User: A strand-rich patch on a protein surface offers a binder two things at once: greasy and aromatic side chains to cover, and a crowd of acidic ones that want a positive partner or at least no second negative charge. A lysine and several polar groups sit among them. The target is GldH, a gliding motility-associated lipoprotein from Barnesiella, possibly one domain of it, and the binder is a nanobody. Residues are numbered sequentially along each chain as shown.

Target: MKKTGLLIGLAVVGLGSICSCRQTDVYNEFNTLPRNGWFKRDVQRFTPESPDSTGRYDLYLTLRHNGDYAYRNLWLFVSYTGADGEQKTDTVNCELADEFGRWSGGGWGSYYQQELLLDDCFRFVGKEQVVTIQQAMRDDRIRGISDVGIRIAPHTEP

Starting nanobody: QVQLVESGGGLVQPGGSLRLSCVASGFTIIFAAINWFRQAPGKEREFVAGVPPLDGEPYYADSVKGRFTVSRDDAKNTVYLQMNSLKPEDTGVYYCKRSGLTPSGDLWGQGTQVTVSS

In silico complex, binder last:
């Protein structure tokens, strides 16, 4: 989020490019899911290319959903190849609404967007990396998830 | 109880073959990433081969590509490592690992010894 640079924004507003935190991403893509539903066997694949600079990255899951989604949670299987070729996977619980049914994501208009940090020690293996996302709900088909995505950004020390 | 148990290790001559098994208990392997690591005497544990969940393609360390094959039998809840054309440098304790996105999701087996010598 913003540091004291926002105060500078009041005084020297013309430097807007510095305020675009998302401009440091090395990958930020969404796959649009079919309007008739996301089937369990419809595994979403992402193939970010390794950047020129090597190093440690933060890997995020991103989601867009509408108000017609029927549940408060979305369970996902996420898998990718880790450092040295190690195959990694986890079951991820995305809480989309609180106990009162209020959506937790940032939303305007017809959809809500959320982001979840998956791995703060992500490293690329080879030229291309495959990351997969599969819905892990009990239903074979779910509706109301419009997009699922992966964002990768250089890790910054806390 | 959640565990992985390796078996199939032993003594073999260079050029020979072995098949290691990793049997999982307390969870199903179809949704897990299962990896083989090995540790030679005096060296750090190193990645050998791994299989992602479901129908994902296996991944191999460069040192074993073309010689080792990892496979999964979901009905037996078992992962196999077929090791062909064994070399003395393949000697070590072989471990099966279920790897999570973070270390808290990791599960190690106890290992099985593989010795390749004439």
């Amino acid at each position: 989020m913003k540091k004291t640079g926002l105060l500078i924004g009041l005084a020297v507003v013309g430097l807007g490019s510095i305020c675009s935190c998302r401009q440091t991403d090395v990958y930020n893509e969404f796959n649009t899911l079919p309007r008739n539903g996301w089937f369990k066997r419809d595994v979403q694949r992402f193939t970010p290319e390794s950047p020129d600079s090597t190093g440690r990255y933060d890997l995020y899951l991103t989601l867009r959903h509408n108000g017609d989604y029927a549940y408060r949670n979305l369970w996902l299987f996420v898998s990718y190849t880790g450092a040295d070729g190690e195959q990694k996977t986890d079951t991820v619980n995305c809480e989309l609404a609180d106990e009162f049914g209020r959506w937790s994501g940032g939303g305007w208009g017809s959809y809500y967007q959320q982001e979840l940090l998956l791995d703060d020690c992500f490293r690329f293996v080879g030229k291309e990396q495959v990351v997969t996302i599969q819905q892990a709900m009990r239903d074979d088909r779910i509706r109301g998830i419009s997009d699922v995505g992966i964002r990768i950004a250089p890790h910054t020390e806390p | 109880q959640v565990q992985l148990v390796e078996s199939g290790g032993g003594l073999v001559q260079p050029g020979g073959s072995l098949r290691l098994s990793c049997v999982a208990s307390g969870f199903t392997i179809i949704f897990a990433a299962i990896n083989w690591f090995r540790q030679a005497p005096g060296k750090e544990r190193e990645f050998v081969a791994g299989v992602p969940p479901l129908d994902g393609e296996p991944y191999y360390a460069d040192s074993v590509k073309g010689r080792f094959t990892v496979s999964r039998d979901d009905a037996k809840n078992t992962v196999y490592l077929q090791m062909n054309s064994l070399k003395p440098e393949d000697t070590g304790v072989y471990y099966c690992k279920r790897s999570g996105l973070t270390p808290s999701g990791d599960l190690w087996g106890q290992g099985t010894q593989v010795t390749v010598s004439s």

What does the starting interface look like?

Advisor: Everything here, structures and binding effects alike, is computed; nothing has been measured. In the starting model, the binder's CDR1 lays F31 on the target's F77, while A33 and N35 sit over the stretch from E86 to T89. CDR2 adds P52 on Q87, P53 on S79 and Y59 on T81 and G85. Framework residues F37 and F47 cover the area around E86. In CDR3, K97 pairs with E86, S99 joins its backbone to that of T89, and L101 rests on Y80, K88, T89 and D90. The binder's D106 is an awkward neighbor, a negative charge close to E86.

User: The first round makes two mutations, N35Y in CDR1 and S99R in CDR3. N35 packs against the target's E86 and Q87 and hydrogen-bonds to the backbone of Q87. S99 hydrogen-bonds to E86, touches K88 and shares the backbone link with T89. What happens when both become large?

Advisor: Predicted affinity decreases sharply, and the starting design remains the incumbent. The model finds no reliable placement for this variant, so there are no new contacts to read. Two small polar residues become bulky ones in a closely packed area, which probably costs fit, but this round cannot say which mutation does more harm.

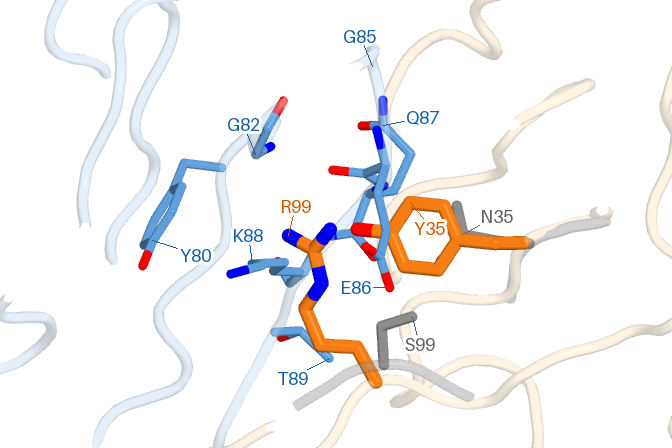
The binder's N35Y and S99R, old side chains gray and new ones orange, laid onto the earlier design's pose beside the target's Y80, G82, G85, E86, Q87, K88 and T89 in blue. In every panel, a dashed line is a polar contact in that particular model; a bond that most other predictions lack is treated as absent in the text.

User: Next come F31Y in CDR1 and G50E in CDR2. F31 lies on the target's F77, and G50 only grazes Q87. Does the pair suit the site?

Advisor: The prediction is again a large decrease in affinity, so the incumbent is unchanged. This variant has no dependable pose either. Y31 keeps an aromatic ring, whereas E50 brings both bulk and negative charge to a side of the target that already holds acids. That makes E50 the likelier problem, though the pair alone doesn't prove it.

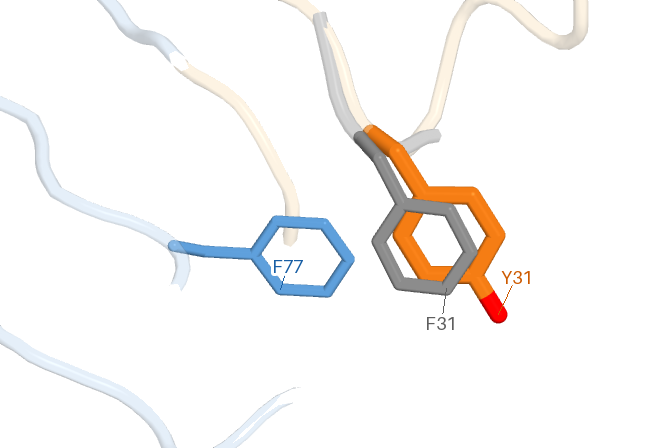
The binder's F31Y, laid onto the earlier design's pose, with the target's F77.

User: L54Y is a single CDR2 mutation. L54 has only slight contact with the target's Q134. What does a tyrosine do there?

Advisor: Predicted affinity stays about level, and the incumbent keeps L54. Y54 does pack against Q134 and hydrogen-bond to it, so the contact list looks richer. Any benefit may be offset by the cost of burying a polar group, but the contacts themselves don't show why the gain fails to count.

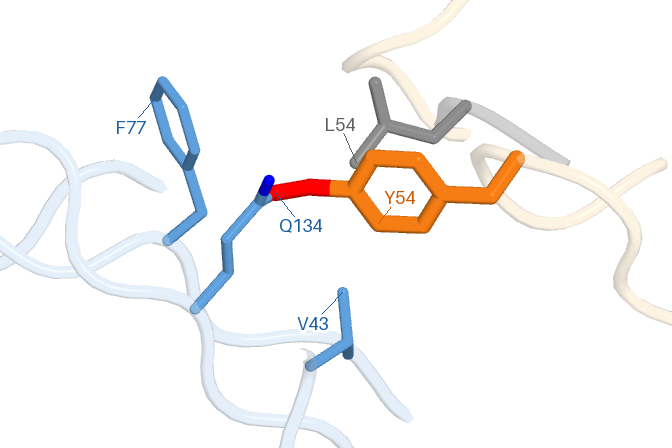
The binder's L54Y beside the target's V43, F77 and Q134.

User: K97N swaps a CDR3 lysine for a neutral, shorter residue. K97 forms a salt bridge with the target's E86. How much rests on that charge?

Advisor: Enough to matter: predicted affinity decreases, and the incumbent stays as it is. N97 makes no steady contact with the target. Nearby, S99 loses its hydrogen bond to E86, and L101 no longer packs on K88. The likely reason is the loss of the positive charge that answers E86.

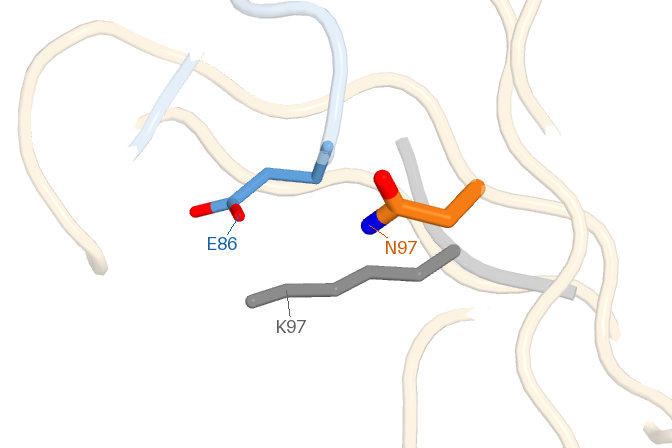
The binder's K97N beside the target's E86.

User: Now P53A, in CDR2. P53 packs on the target's S79. What follows when the ring is trimmed to a methyl group?

Advisor: Predicted affinity increases, and P53A enters the incumbent. A53 now rests on T89 instead of S79, and the backbone of L101 in CDR3 gains a hydrogen bond to D90. A smaller residue may let the loop settle closer to the strand, but these are modest changes and they explain the gain only in part.

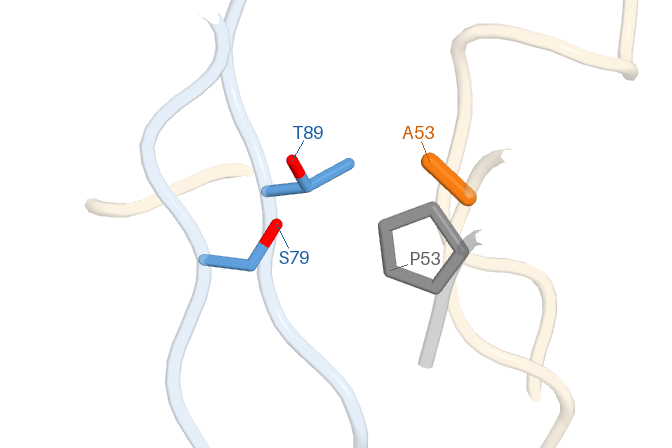
The binder's P53A beside the target's S79 and T89.

User: With A53 in place, F31Y is tried alone. F31 still covers the target's F77. Is the added hydroxyl welcome?

Advisor: It makes little difference: predicted affinity is about the same, and F31 stays in the incumbent. Y31 packs on F77 just as F31 does, presumably because the aromatic ring is retained. This also shifts suspicion for the earlier double mutation towards G50E, with the caution that the two rounds start from different incumbents.

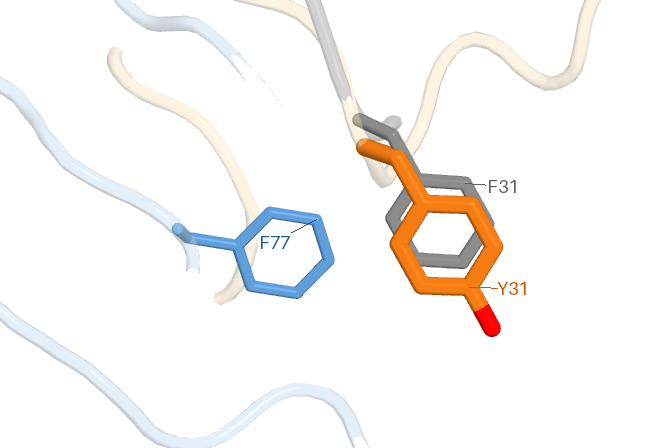
The binder's F31Y, tried alone, beside the target's F77.

User: S99Y returns to the CDR3 serine that touches E86 and K88, hydrogen-bonds to E86 and pairs backbone to backbone with T89. Can an uncharged aromatic residue take its place?

Advisor: The model says no, with a large decrease in predicted affinity; the incumbent retains S99. Once more there is no trustworthy pose, so the new contacts are unknown. Arginine and tyrosine differ in charge but are both much larger than serine, so size is the plausible common fault at this position. Arginine, however, was only tried together with N35Y.

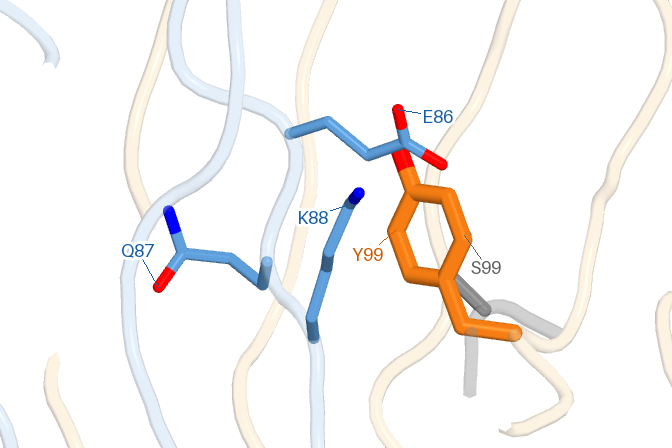
The binder's S99Y, laid onto the earlier design's pose, beside the target's E86, Q87 and K88.

User: One residue further along CDR3, G100K gives a glycine a long, positive side chain. G100 has only faint contact with the target's K88, T89 and D90. Does the charge find a use?

Advisor: Predicted affinity increases, so the incumbent now carries P53A and G100K. K100 packs on D90 and forms a salt bridge with it. There is a price: L101 loses its packing on T89 and its backbone hydrogen bond to D90. Opposite charges meeting at D90 are the likely source of the net gain.

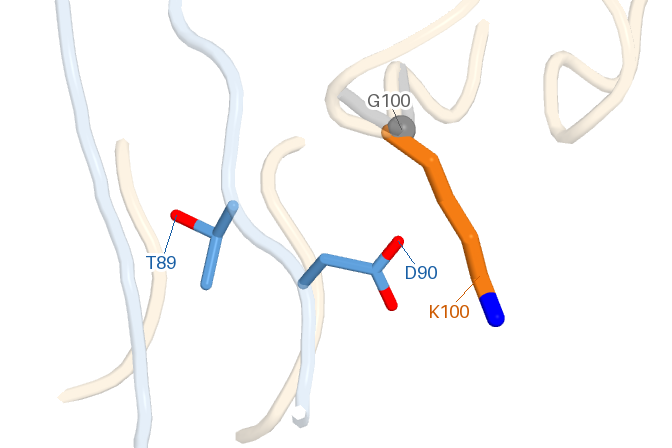
The binder's G100K beside the target's T89 and D90.

User: A33Q enlarges a small CDR1 residue that packs on the target's Q87, K88 and T89. Glutamine could reach for polar partners. Does it pay?

Advisor: Predicted affinity decreases by a large margin, and A33 stays. Q33 does gain a hydrogen bond to T89 while still packing on Q87 and T89. But N35 and P52 both lose their packing on Q87, and F47 loses its contact with D84. The larger side chain probably disturbs its neighbors by more than one hydrogen bond can repay.

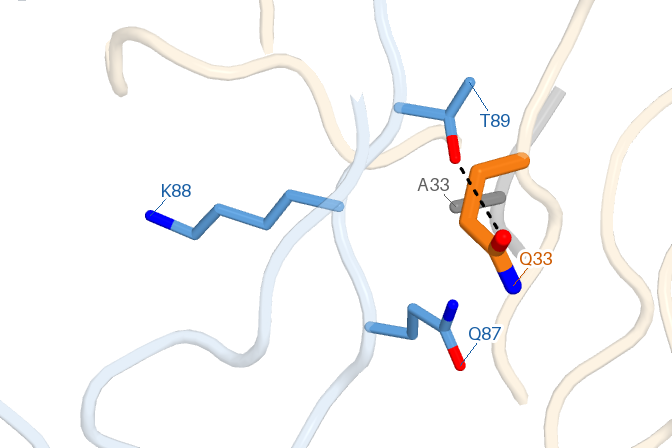
The binder's A33Q beside the target's Q87, K88 and T89.

User: The next round pairs I29V in CDR1 with T102S in CDR3. I29 has no steady contact with the target, and T102 just brushes L118. Do two such mild mutations register?

Advisor: Hardly. Predicted affinity is about the same, and neither mutation is kept. V29 still makes no steady contact, S102 lightly touches D119 instead of L118, and L101 regains packing on T89. Both swaps keep the chemical character of the old residue and sit at the margin of the contact, which fits the flat result.

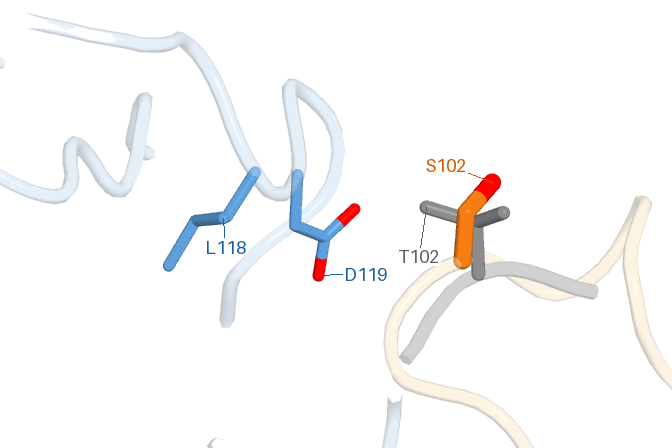
The binder's T102S beside the target's L118 and D119.

User: G50W revisits the CDR2 glycine that barely meets the target's Q87, this time with a large aromatic residue and no charge. Is there room?

Advisor: Apparently not: predicted affinity falls steeply, and the incumbent keeps G50. W50 packs on Q87, but A33 loses its contacts with K88 and T89, and F47 loses D84. Bulk seems to be the trouble here, and it would also fit the poor result of the earlier pair containing G50E.

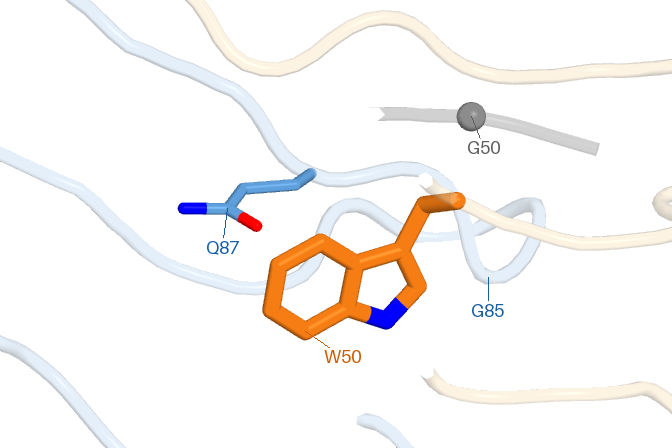
The binder's G50W beside the target's G85 and Q87.

User: F31I replaces the CDR1 ring over the target's F77 with a branched aliphatic side chain. Does F77 need an aromatic partner?

Advisor: The prediction suggests it doesn't. Affinity is modelled as about the same, and F31 remains in the incumbent. I31 still packs on F77. Together with F31Y, this suggests that a sizeable, largely hydrophobic side chain is enough here.

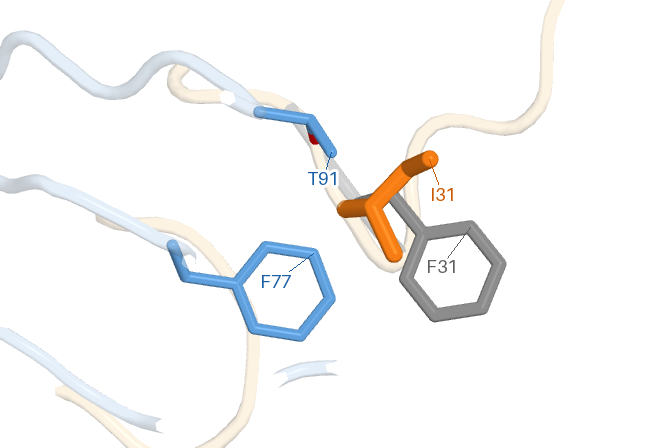
The binder's F31I beside the target's F77 and T91.

User: T102S comes back, now with S104R, also in CDR3. T102 grazes the target's L118, and S104 has no steady contact. What does the pair do?

Advisor: Predicted affinity increases, and both mutations join P53A and G100K in the incumbent. R104 forms a salt bridge with D120, while S102 again only skims D119. L101 recovers its packing on T89 and its backbone hydrogen bond to D90, although K100 gives up its salt bridge with D90. The new charge pair is a likely contributor, since T102S with I29V changed little, but S104R is never tested by itself.

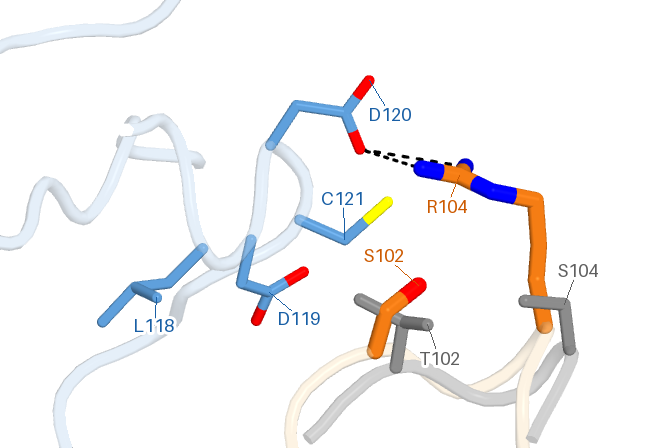
The binder's T102S and S104R beside the target's L118, D119, D120 and C121.

User: N35S shortens the CDR1 asparagine that packs on the target's E86 and Q87 and hydrogen-bonds to the backbone of Q87. Is a smaller polar group sufficient?

Advisor: It falls short: predicted affinity decreases, and N35 stays. S35 barely reaches E86. Y59 picks up a hydrogen bond to the backbone of Q87, yet A33 loses T89, P52 loses Q87 and F47 loses D84. Serine is probably too short to replace asparagine's contacts.

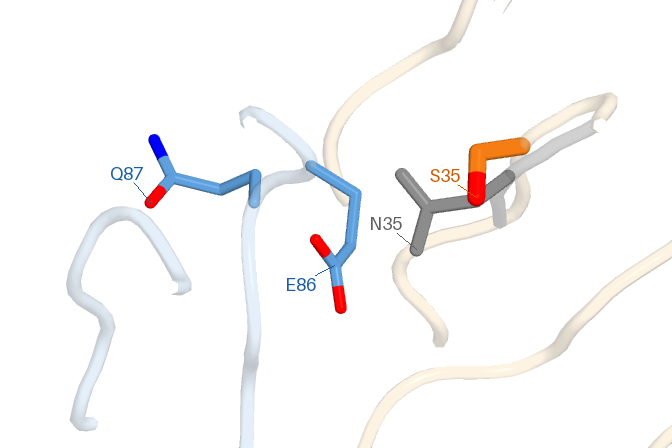
The binder's N35S beside the target's E86 and Q87.

User: L101G removes the CDR3 side chain that, in the incumbent, packs on the target's V78, Y80, K88, T89, D90 and L118. The backbone of L101 also hydrogen-bonds to D90. Can the backbone alone hold this spot?

Advisor: Not in the prediction, where affinity drops by a large amount; L101 is retained. G101 keeps the backbone hydrogen bond to D90, but the side-chain packing is gone. K100 also loses its packing on D90, and R104 its salt bridge with D120. The loss of a broad hydrophobic contact is the likely main cause.

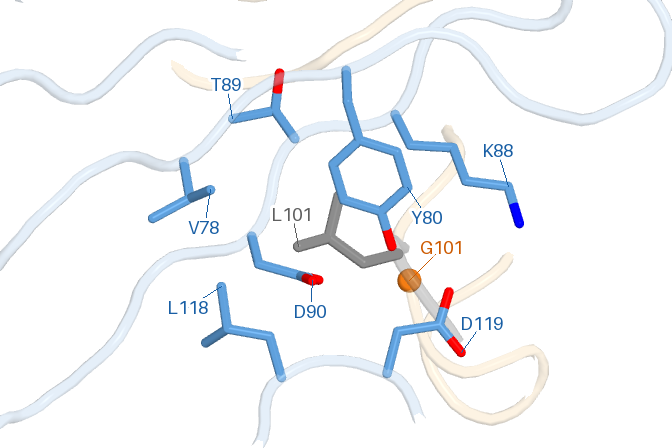
The binder's L101G beside the target's V78, Y80, K88, T89, D90, L118 and D119.

User: Which design stands at the end, and how does it compare with the start?

Advisor: The final incumbent carries P53A, G100K, T102S and S104R. Its predicted affinity is far higher than that of the starting design, and the model places the complex with confidence. Whether it binds in reality is unknown.

Final nanobody: QVQLVESGGGLVQPGGSLRLSCVASGFTIIFAAINWFRQAPGKEREFVAGVPALDGEPYYADSVKGRFTVSRDDAKNTVYLQMNSLKPEDTGVYYCKRSKLSPRGDLWGQGTQVTVSS

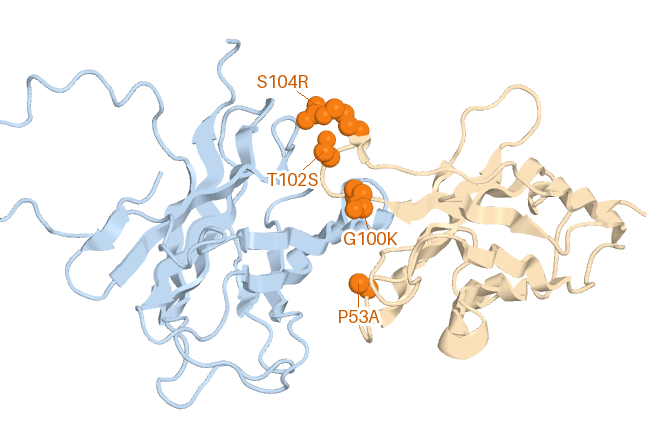
The whole final complex, with the target in pale blue, the binder in pale orange, and the side chains that differ from the start as orange spheres.

User: What, then, does this target want from a binder?

Advisor: The predictions favor a greasy anchor in the middle of CDR3. L101 fills that role across V78, Y80, L118 and their neighbors, and glycine cannot replace it. Around the anchor, they favor positive charge facing the target's acids: K97 towards E86, K100 near D90 and, with the doubt left by a paired mutation, R104 at D120. K100 keeps its packing on D90 in the final model, but not its salt bridge.

The center also needs small or closely fitted residues. A33 and G50 leave room for their neighbors, and S99 combines a small side chain with the backbone link to T89. N35 suits the backbone of Q87 better than serine does; tyrosine there was tested only alongside S99R. At position 53, alanine is preferred to proline, for reasons the contacts only partly show.

The edge is more forgiving. Over F77, position 31 accepts phenylalanine, tyrosine or isoleucine, and position 54 takes leucine or tyrosine with little predicted change. What to avoid is bulk at 33, 50 or 99, loss of the lysine at 97, and the assumption that one extra contact means a better design: Q33, W50 and Y54 all gain contacts without any predicted gain in affinity.